Designing a minibinder for a Bacillus Tubby C-terminal domain-containing protein

The binder covers a largely hydrophobic, helical stretch of a Tubby C-terminal domain-containing protein from Bacillus, along with neighbouring loops that carry aromatic side chains. All structures and binding outcomes here are computed, not measured.

The target sequence: MKLYQYKWRPAYFTNPAEILDENSNCIGTIKKHYSNVFIRLLDVILEGKYFVQYQIHQQNDLIFETKAILNPFKKRQYKINYYGNDKHIEFLLIDKKMFDIVEVTSFDFDGETFHLKKAPFEWGQLTVNDELIAEWHIPLKPPFTCKFKLYNSSYENMVLFLIGIFHTYLTFK

The starting binder, a helical protein of 78 residues: MSEAKKYLEELAKEGEISQATVDLIAEYFGDDELFDEVFEEAKKLKKYLPNFEDNPEIVFEEIKKLLEIQKKVKENNQ

The predicted pose of the binder on its target:
Amino acid sequence: MKLYQYKWRPAYFTNPAEILDENSNCIGTIKKHYSNVFIRLLDVILEGKYFVQYQIHQQNDLIFETKAILNPFKKRQYKINYYGNDKHIEFLLIDKKMFDIVEVTSFDFDGETFHLKKAPFEWGQLTVNDELIAEWHIPLKPPFTCKFKLYNSSYENMVLFLIGIFHTYLTFK
Amino acid sequence: MSEAKKYLEELAKEGEISQATVDLIAEYFGDDELFDEVFEEAKKLKKYLPNFEDNPEIVFEEIKKLLEIQKKVKENNQ
């Protein structure tokens, strides 16, 4: 098991946060990004995160970008762009919410299907073929440090992508 | 002071946004009437967004109105 952490930036602050491994080495940064001031104002007034993008950078290179797709006639969707490992992969992460209080989604990546689930008072969980491969947590009280646990080292080269997915699905609201 | 600007200043006092963000937004609009128009339409949209699938047509119409205001703001900034 490997542990990663980064500070959660509240509200509409766009300053980056370092993503640290268990030895406190920075492996990347995560931040909010607004493409223009008008949509930033809209999110502030709406008290929501409808137009913000989340970006992950590694050595100043953009490797992960996401934004919500606001369509009132469909379930919530998030556009995912991944540029890591000399690839460009684009797909939609679609909310498949089970019951009123359990967040559920799935996505295909590199020939595998990943299942993400967040029940109340539990860590977010990511499974592949019924194996728990990672967990993610945001605290309800200070200190506001997001934590990511990787249980299967075969996915270590995808950590920034997986953090991006958890952050997108569980914090864009 | 415009109602929209009062709202942003209060959020900055509460630590929800930085004063730098308030200044950036105020500089961008410059016109208090358009700033307040955005504020009023966004407040209408805010009522429906938590349950947007219950009122999809209302949400769509309010988004269209906001896009029209954005167009006016861009014209004023030229």

Each trial edits the incumbent, the best design so far, and is judged against it. Edits always refer to the binder.

1. Suppose you are deciding whether to order the Q70M variant: is it predicted to bind better or worse than the incumbent? Worse; predicted binding drops. Gln70, in the binder's fourth helix, rests against target Phe38. Methionine might seem a natural partner for an aromatic ring, but the variant cannot be placed on the target with confidence. One possible reason is that this position benefits from a polar group, which methionine lacks. The starting design remains the incumbent.

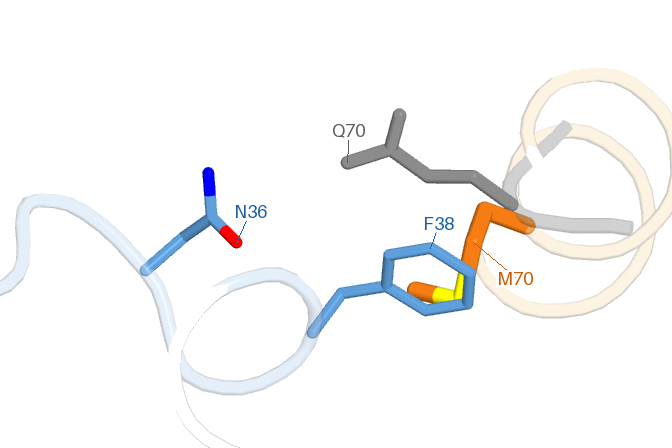
Q70M near target Asn36 and Phe38, with the variant laid onto the earlier design's pose; in the close-ups, the old side chain is gray, the new one orange and the target's residues blue. Each close-up shows one of several predicted models, with close polar atoms joined by dashes; the text counts only contacts that most of the models share.

2. Does F29S+F39E+L66E reduce the binder's predicted hold on the target? Yes, the modelled hold is reduced. In the incumbent, binder Phe29 meets target Phe38 and Leu41, binder Phe39 meets target Ile45, and binder Leu66 meets target Leu42. The edits put polar or charged groups at these oily contacts, and no reliable pose emerges. Lost hydrophobic cover is a likely cause, though the blame cannot be assigned to one edit. None is kept.

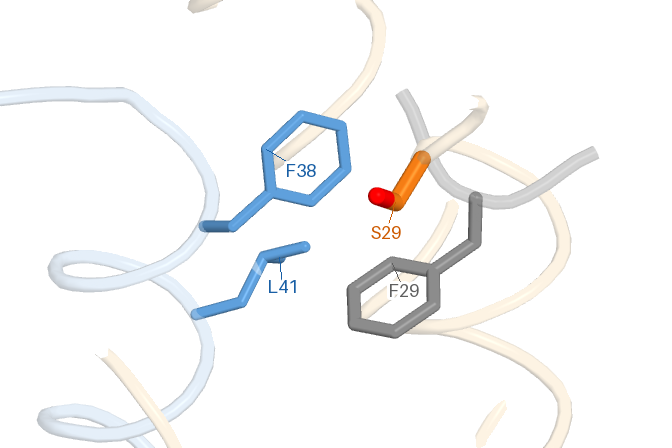
F29S shown with target Phe38 and Leu41.

3. If you tried Q70H, what outcome would you anticipate? A large improvement in predicted binding. His70 keeps the glutamine's contact with target Phe38, now offering a flat ring that can also form hydrogen bonds, a combination that may suit this spot. Elsewhere, binder Glu16 gains contact with target Tyr12, and binder Phe52 with target Phe73. Binder Tyr7 loses its hydrogen bond to target Glu47, while binder Leu45 and Val59 ease away from target Leu46 and Pro72, respectively. These exchanges do not fully explain the size of the gain. The Q70H variant becomes the incumbent.

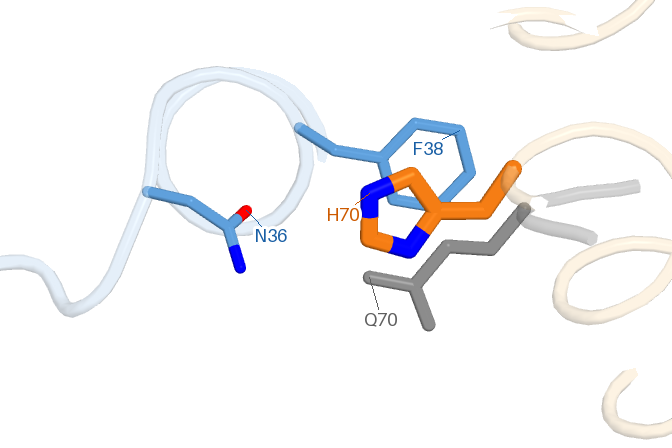
Q70H shown with target Asn36 and Phe38.

4. What is your call on L8F+E16D+I25D: keep, cut or indifferent? Cut; predicted binding worsens sharply. Binder Leu8, in the first helix, lies against target Leu41 and Val44, and binder Ile25, in the second, against target Val37 and Leu41. The binder's loop residue Glu16 reaches target Tyr12. With the edits, the binder's placement becomes uncertain. A charged aspartate at 25 would be costly to bury, although the bulkier ring at 8 or the shorter side chain at 16 could also contribute.

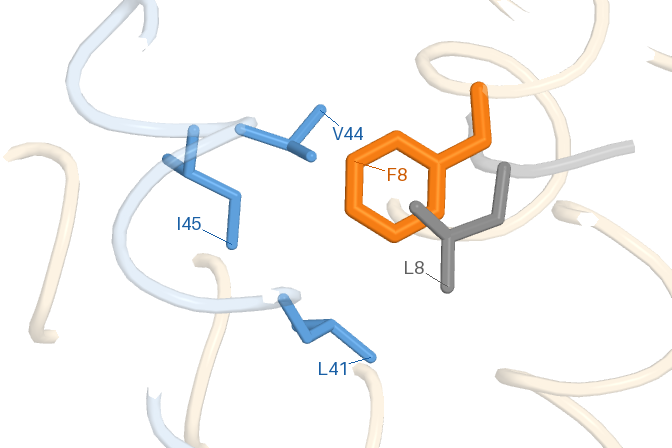
L8F shown with target Leu41, Val44 and Ile45.

5. Is the modelled interaction likely to be reinforced by L8V? No, it is predicted to be badly undermined. Where binder Leu8 reaches target Leu41 and Val44, the shorter valine only grazes Leu41. The contacts of binder Glu16 with target Tyr12 and binder Phe52 with target Phe73 also go, and new ones, including binder Tyr7 with target Ile45, do not compensate. Since phenylalanine also appears in a losing variant, position 8 may need leucine's particular reach and shape. Leu8 stays.

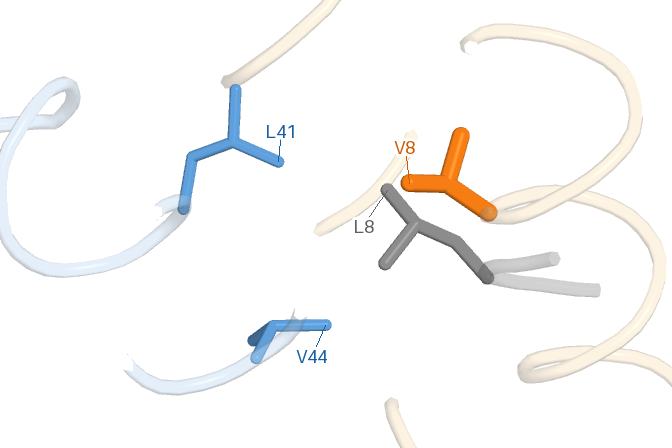
L8V shown with target Leu41 and Val44.

6. Is the L24I+L45A+K46M variant predicted to be worse at binding than the incumbent? Yes, much worse. Binder Leu24 contacts target Val37, and binder Leu45 just brushes target Leu46. Binder Lys46, in the third helix, does double duty, lying along target Leu46 and Glu47 and forming a salt bridge with the latter. The variant has no dependable pose. Methionine cannot supply lysine's charge, which is a plausible cause, but the accompanying edits prevent a firm conclusion. All are dropped.

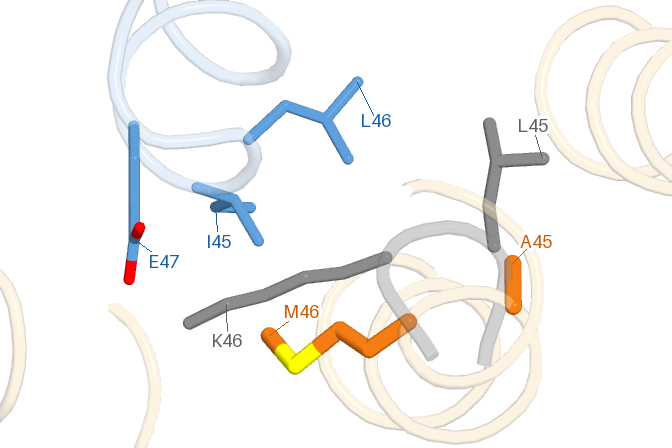
K46M and L45A near target Ile45, Leu46 and Glu47, with the variant laid onto the earlier design's pose.

7. Before ordering E16I, would you expect it to bind better or worse than the incumbent? Worse; computed binding falls. Both glutamate and isoleucine at this binder loop position touch target Tyr12, so the contacts do not explain the decline. A flexible, polar side chain may simply suit the loop better than a branched, oily one. Glu16 is retained.

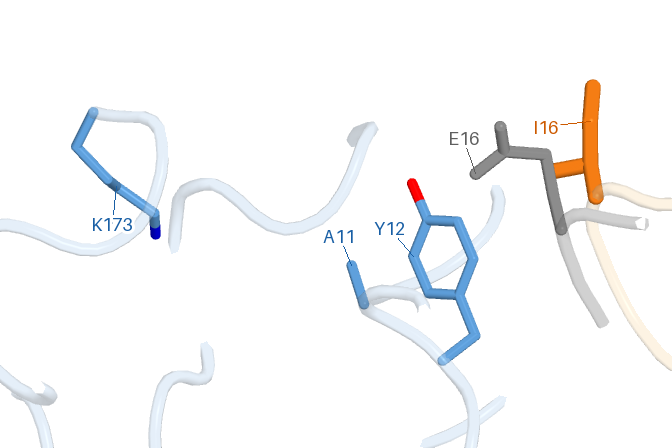
E16I shown with target Ala11, Tyr12 and Lys173.

8. Does H70F loosen the binder's modelled grip? Yes, the predicted grip is greatly reduced. Binder His70 sits against target Phe38, whereas the phenylalanine variant finds no convincing position on the target. An aromatic ring alone is apparently not enough. Glutamine and histidine each outperform a nonpolar replacement here, suggesting that hydrogen-bonding ability matters, perhaps along with compact size. His70 stays.

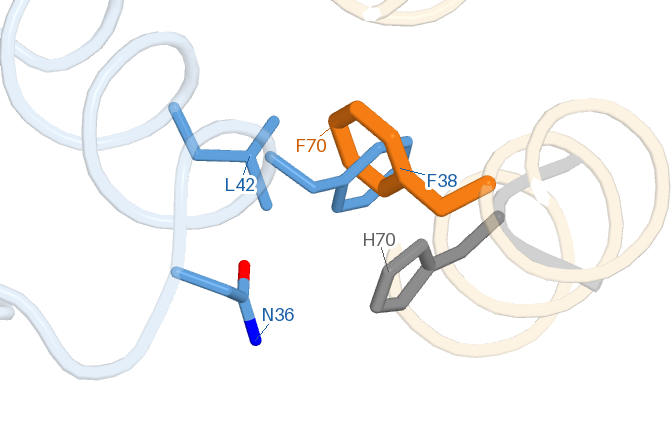
H70F near target Asn36, Phe38 and Leu42, with the variant laid onto the earlier design's pose.

9. What would you anticipate from S18D+L24E+F39S? A steep decline in predicted binding. In the incumbent, binder Ser18 touches target Phe13, binder Leu24 touches target Val37, and binder Phe39 covers target Ile45. The edits bring acids up to nonpolar partners and remove a large ring, and the resulting complex is too uncertain to read contacts from. Phe39 is also replaced in trial 2, which hints at its value without isolating it. The incumbent stands.

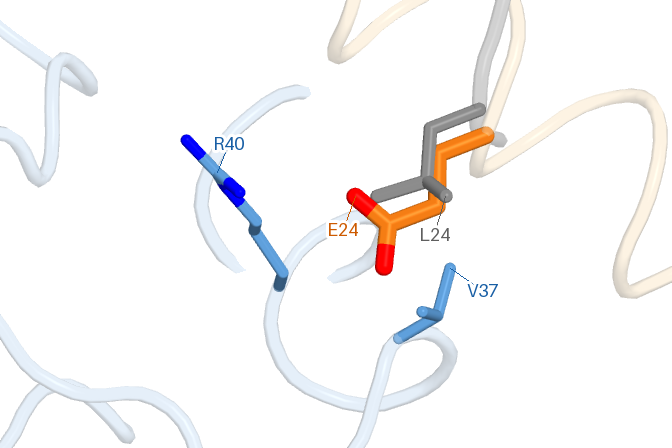
L24E shown with target Val37 and Arg40.

10. Keep, cut or indifferent: how would you call L11Q+T21D+I69L? Keep; predicted binding improves. Binder Thr21 hydrogen-bonds to target Arg40, and Asp21 turns that pairing into a salt bridge. Binder Leu69 reaches target Phe38, where isoleucine has no steady contact. Binder Gln11 skims target Val44, as the leucine does, and also Tyr12. Elsewhere, binder Tyr7 settles against target Val44 and Ile45, and binder Ile25 against Arg40, while binder Leu24 and Tyr28 lose touch with target Val37 and Phe38, respectively. The charge pair and the added cover on Phe38 are both plausible contributors, and all three edits pass into the new incumbent.

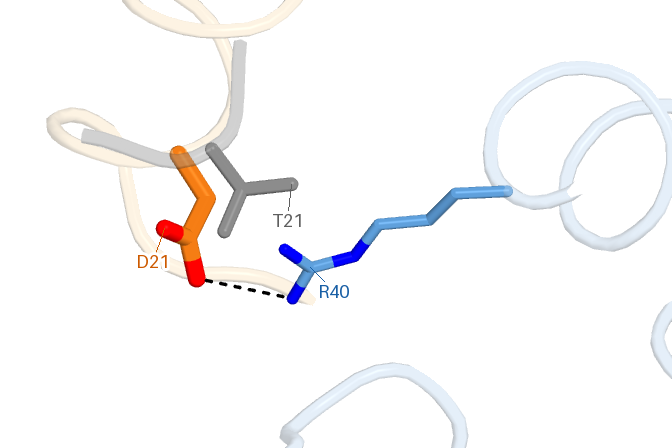
T21D shown with target Arg40.

11. Is V59I+K72R+N77R likely to reinforce the interaction in the model? No, it is predicted to weaken it greatly. All three positions lie in the binder's fourth helix, and none has a steady target contact before or after. The visible changes are remote: binder Glu16 and Ile17 lose target Tyr12, Glu16 meets target Ala11 instead, and binder Tyr7 gains a hydrogen bond to the backbone of target Val44. The edits may shift the binder's seating indirectly, but their own contacts offer no explanation. They are discarded.

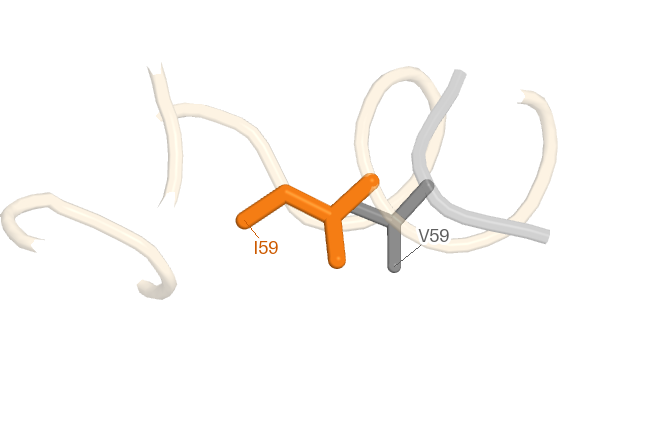
V59I, with no target residue close enough to be drawn.

12. Is the I17M+K46M+H70I variant computed to bind worse than the incumbent? Yes, far worse. The edits alter binder Ile17 beside target Tyr12, remove the charge that binder Lys46 pairs with target Glu47, and take the His70 ring away from target Phe38. No trustworthy binding arrangement results. This fits the earlier losses involving K46M and nonpolar residues at 70, though the shares cannot be separated. The incumbent is unchanged.

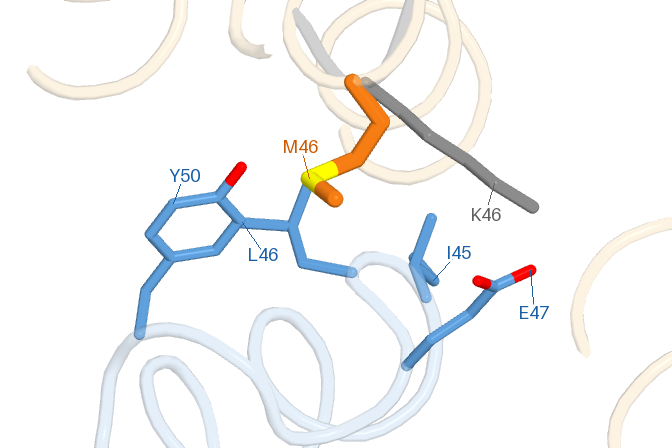
K46M near target Ile45, Leu46, Glu47 and Tyr50, with the variant laid onto the earlier design's pose.

13. If K64E is up for ordering, should you expect better or worse binding than the incumbent's? Worse; predicted binding drops. Neither lysine nor glutamate at this position in the binder's fourth helix makes steady contact with the target, so the interface gives no direct reason. Reversing the charge might disturb the already acidic binder's own electrostatic balance. Lys64 stays.

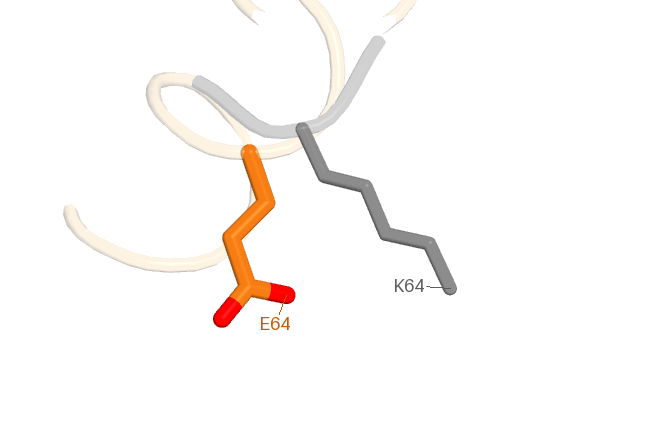
K64E, with no target residue close enough to be drawn.

14. Does Y7I reduce the predicted hold on the target? Yes, the modelled hold is much weaker. Binder Tyr7, in the first helix, spreads across target Val44 and Ile45. With isoleucine there, the binder cannot be confidently positioned. The replacement is hydrophobic too, so the loss probably reflects the missing breadth and reach of the ring, or perhaps its hydroxyl. Tyr7 is kept.

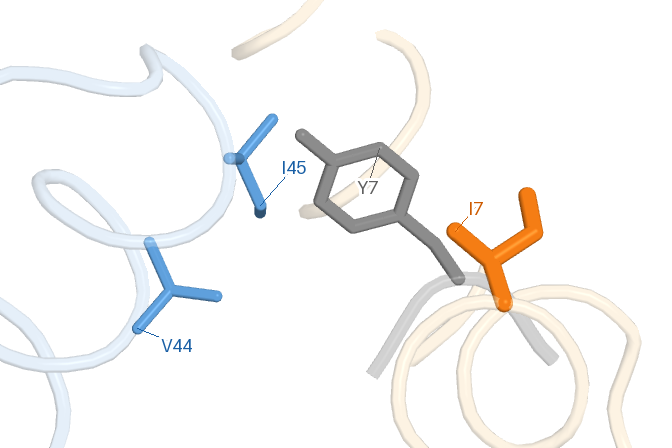
Y7I shown with target Val44 and Ile45.

15. What outcome would you anticipate from I17L+V38T+F52P? An improvement in predicted binding. Binder Leu17 trades isoleucine's contact with target Tyr12 for light touches on Tyr12, Phe13 and Val44. Binder Thr38, similar in shape to valine, keeps target Phe38 and adds Leu41. Binder Pro52 meets target Pro72 and Phe73 just as phenylalanine does, and may stiffen its loop. Binder Gln11, Tyr28 and Leu49 also gain contact with target Val44, Phe38 and Leu46, respectively. The overall fit seems snugger, with no single edit to credit, and all three are carried forward.

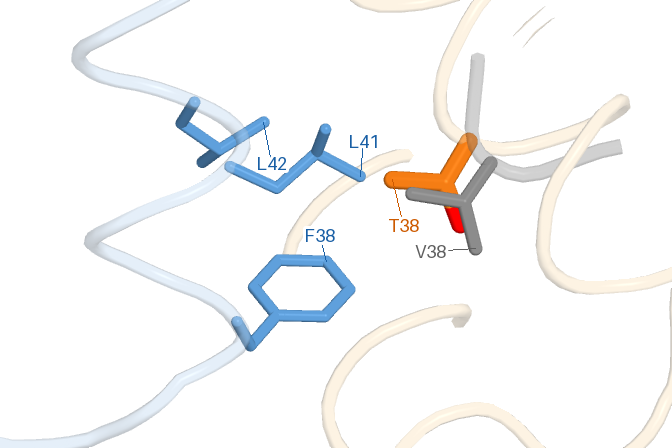
V38T shown with target Phe38, Leu41 and Leu42.

The best design overall is thus the starting binder with L11Q+I17L+T21D+V38T+F52P+I69L+Q70H. It is predicted to bind far better than the start, and its interface is modelled with confidence.

Its sequence: MSEAKKYLEEQAKEGELSQADVDLIAEYFGDDELFDETFEEAKKLKKYLPNPEDNPEIVFEEIKKLLELHKKVKENNQ

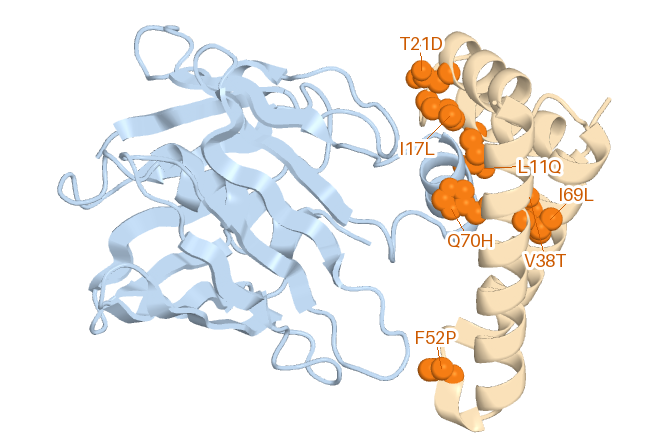
The whole final complex, with the target pale blue, the binder pale orange and the side chains that differ from the start as orange spheres.

What does this target want from a binder? The predictions favor broad nonpolar cover of its helical patch, from Val37 and Phe38 through Leu41, Leu42, Val44, Ile45 and Leu46. Binder Tyr7 and Leu8 have the most direct support, calling for a broad ring and a full-length leucine. Binder Ile25, Tyr28, Phe29, Phe35, Phe39, Leu66 and Leu69 supply much of the remaining cover, and Leu49 and Pro52 meet the target loop around Pro72.

Around that patch, the predictions favor well-placed polar groups. Histidine is the best residue tried at binder position 70, and in the final model it both touches target Phe38 and hydrogen-bonds to Asn36. Binder Glu16 hydrogen-bonds to the target backbone at Ala11 and Tyr12. Binder Asp21 and Lys46 complement target Arg40 and Glu47, although neither is tested alone. The predictions argue against charges on the oily contacts, smaller side chains at 7 and 8, nonpolar replacements at 16, 46 and 70, and assuming that a position away from the interface is free to change.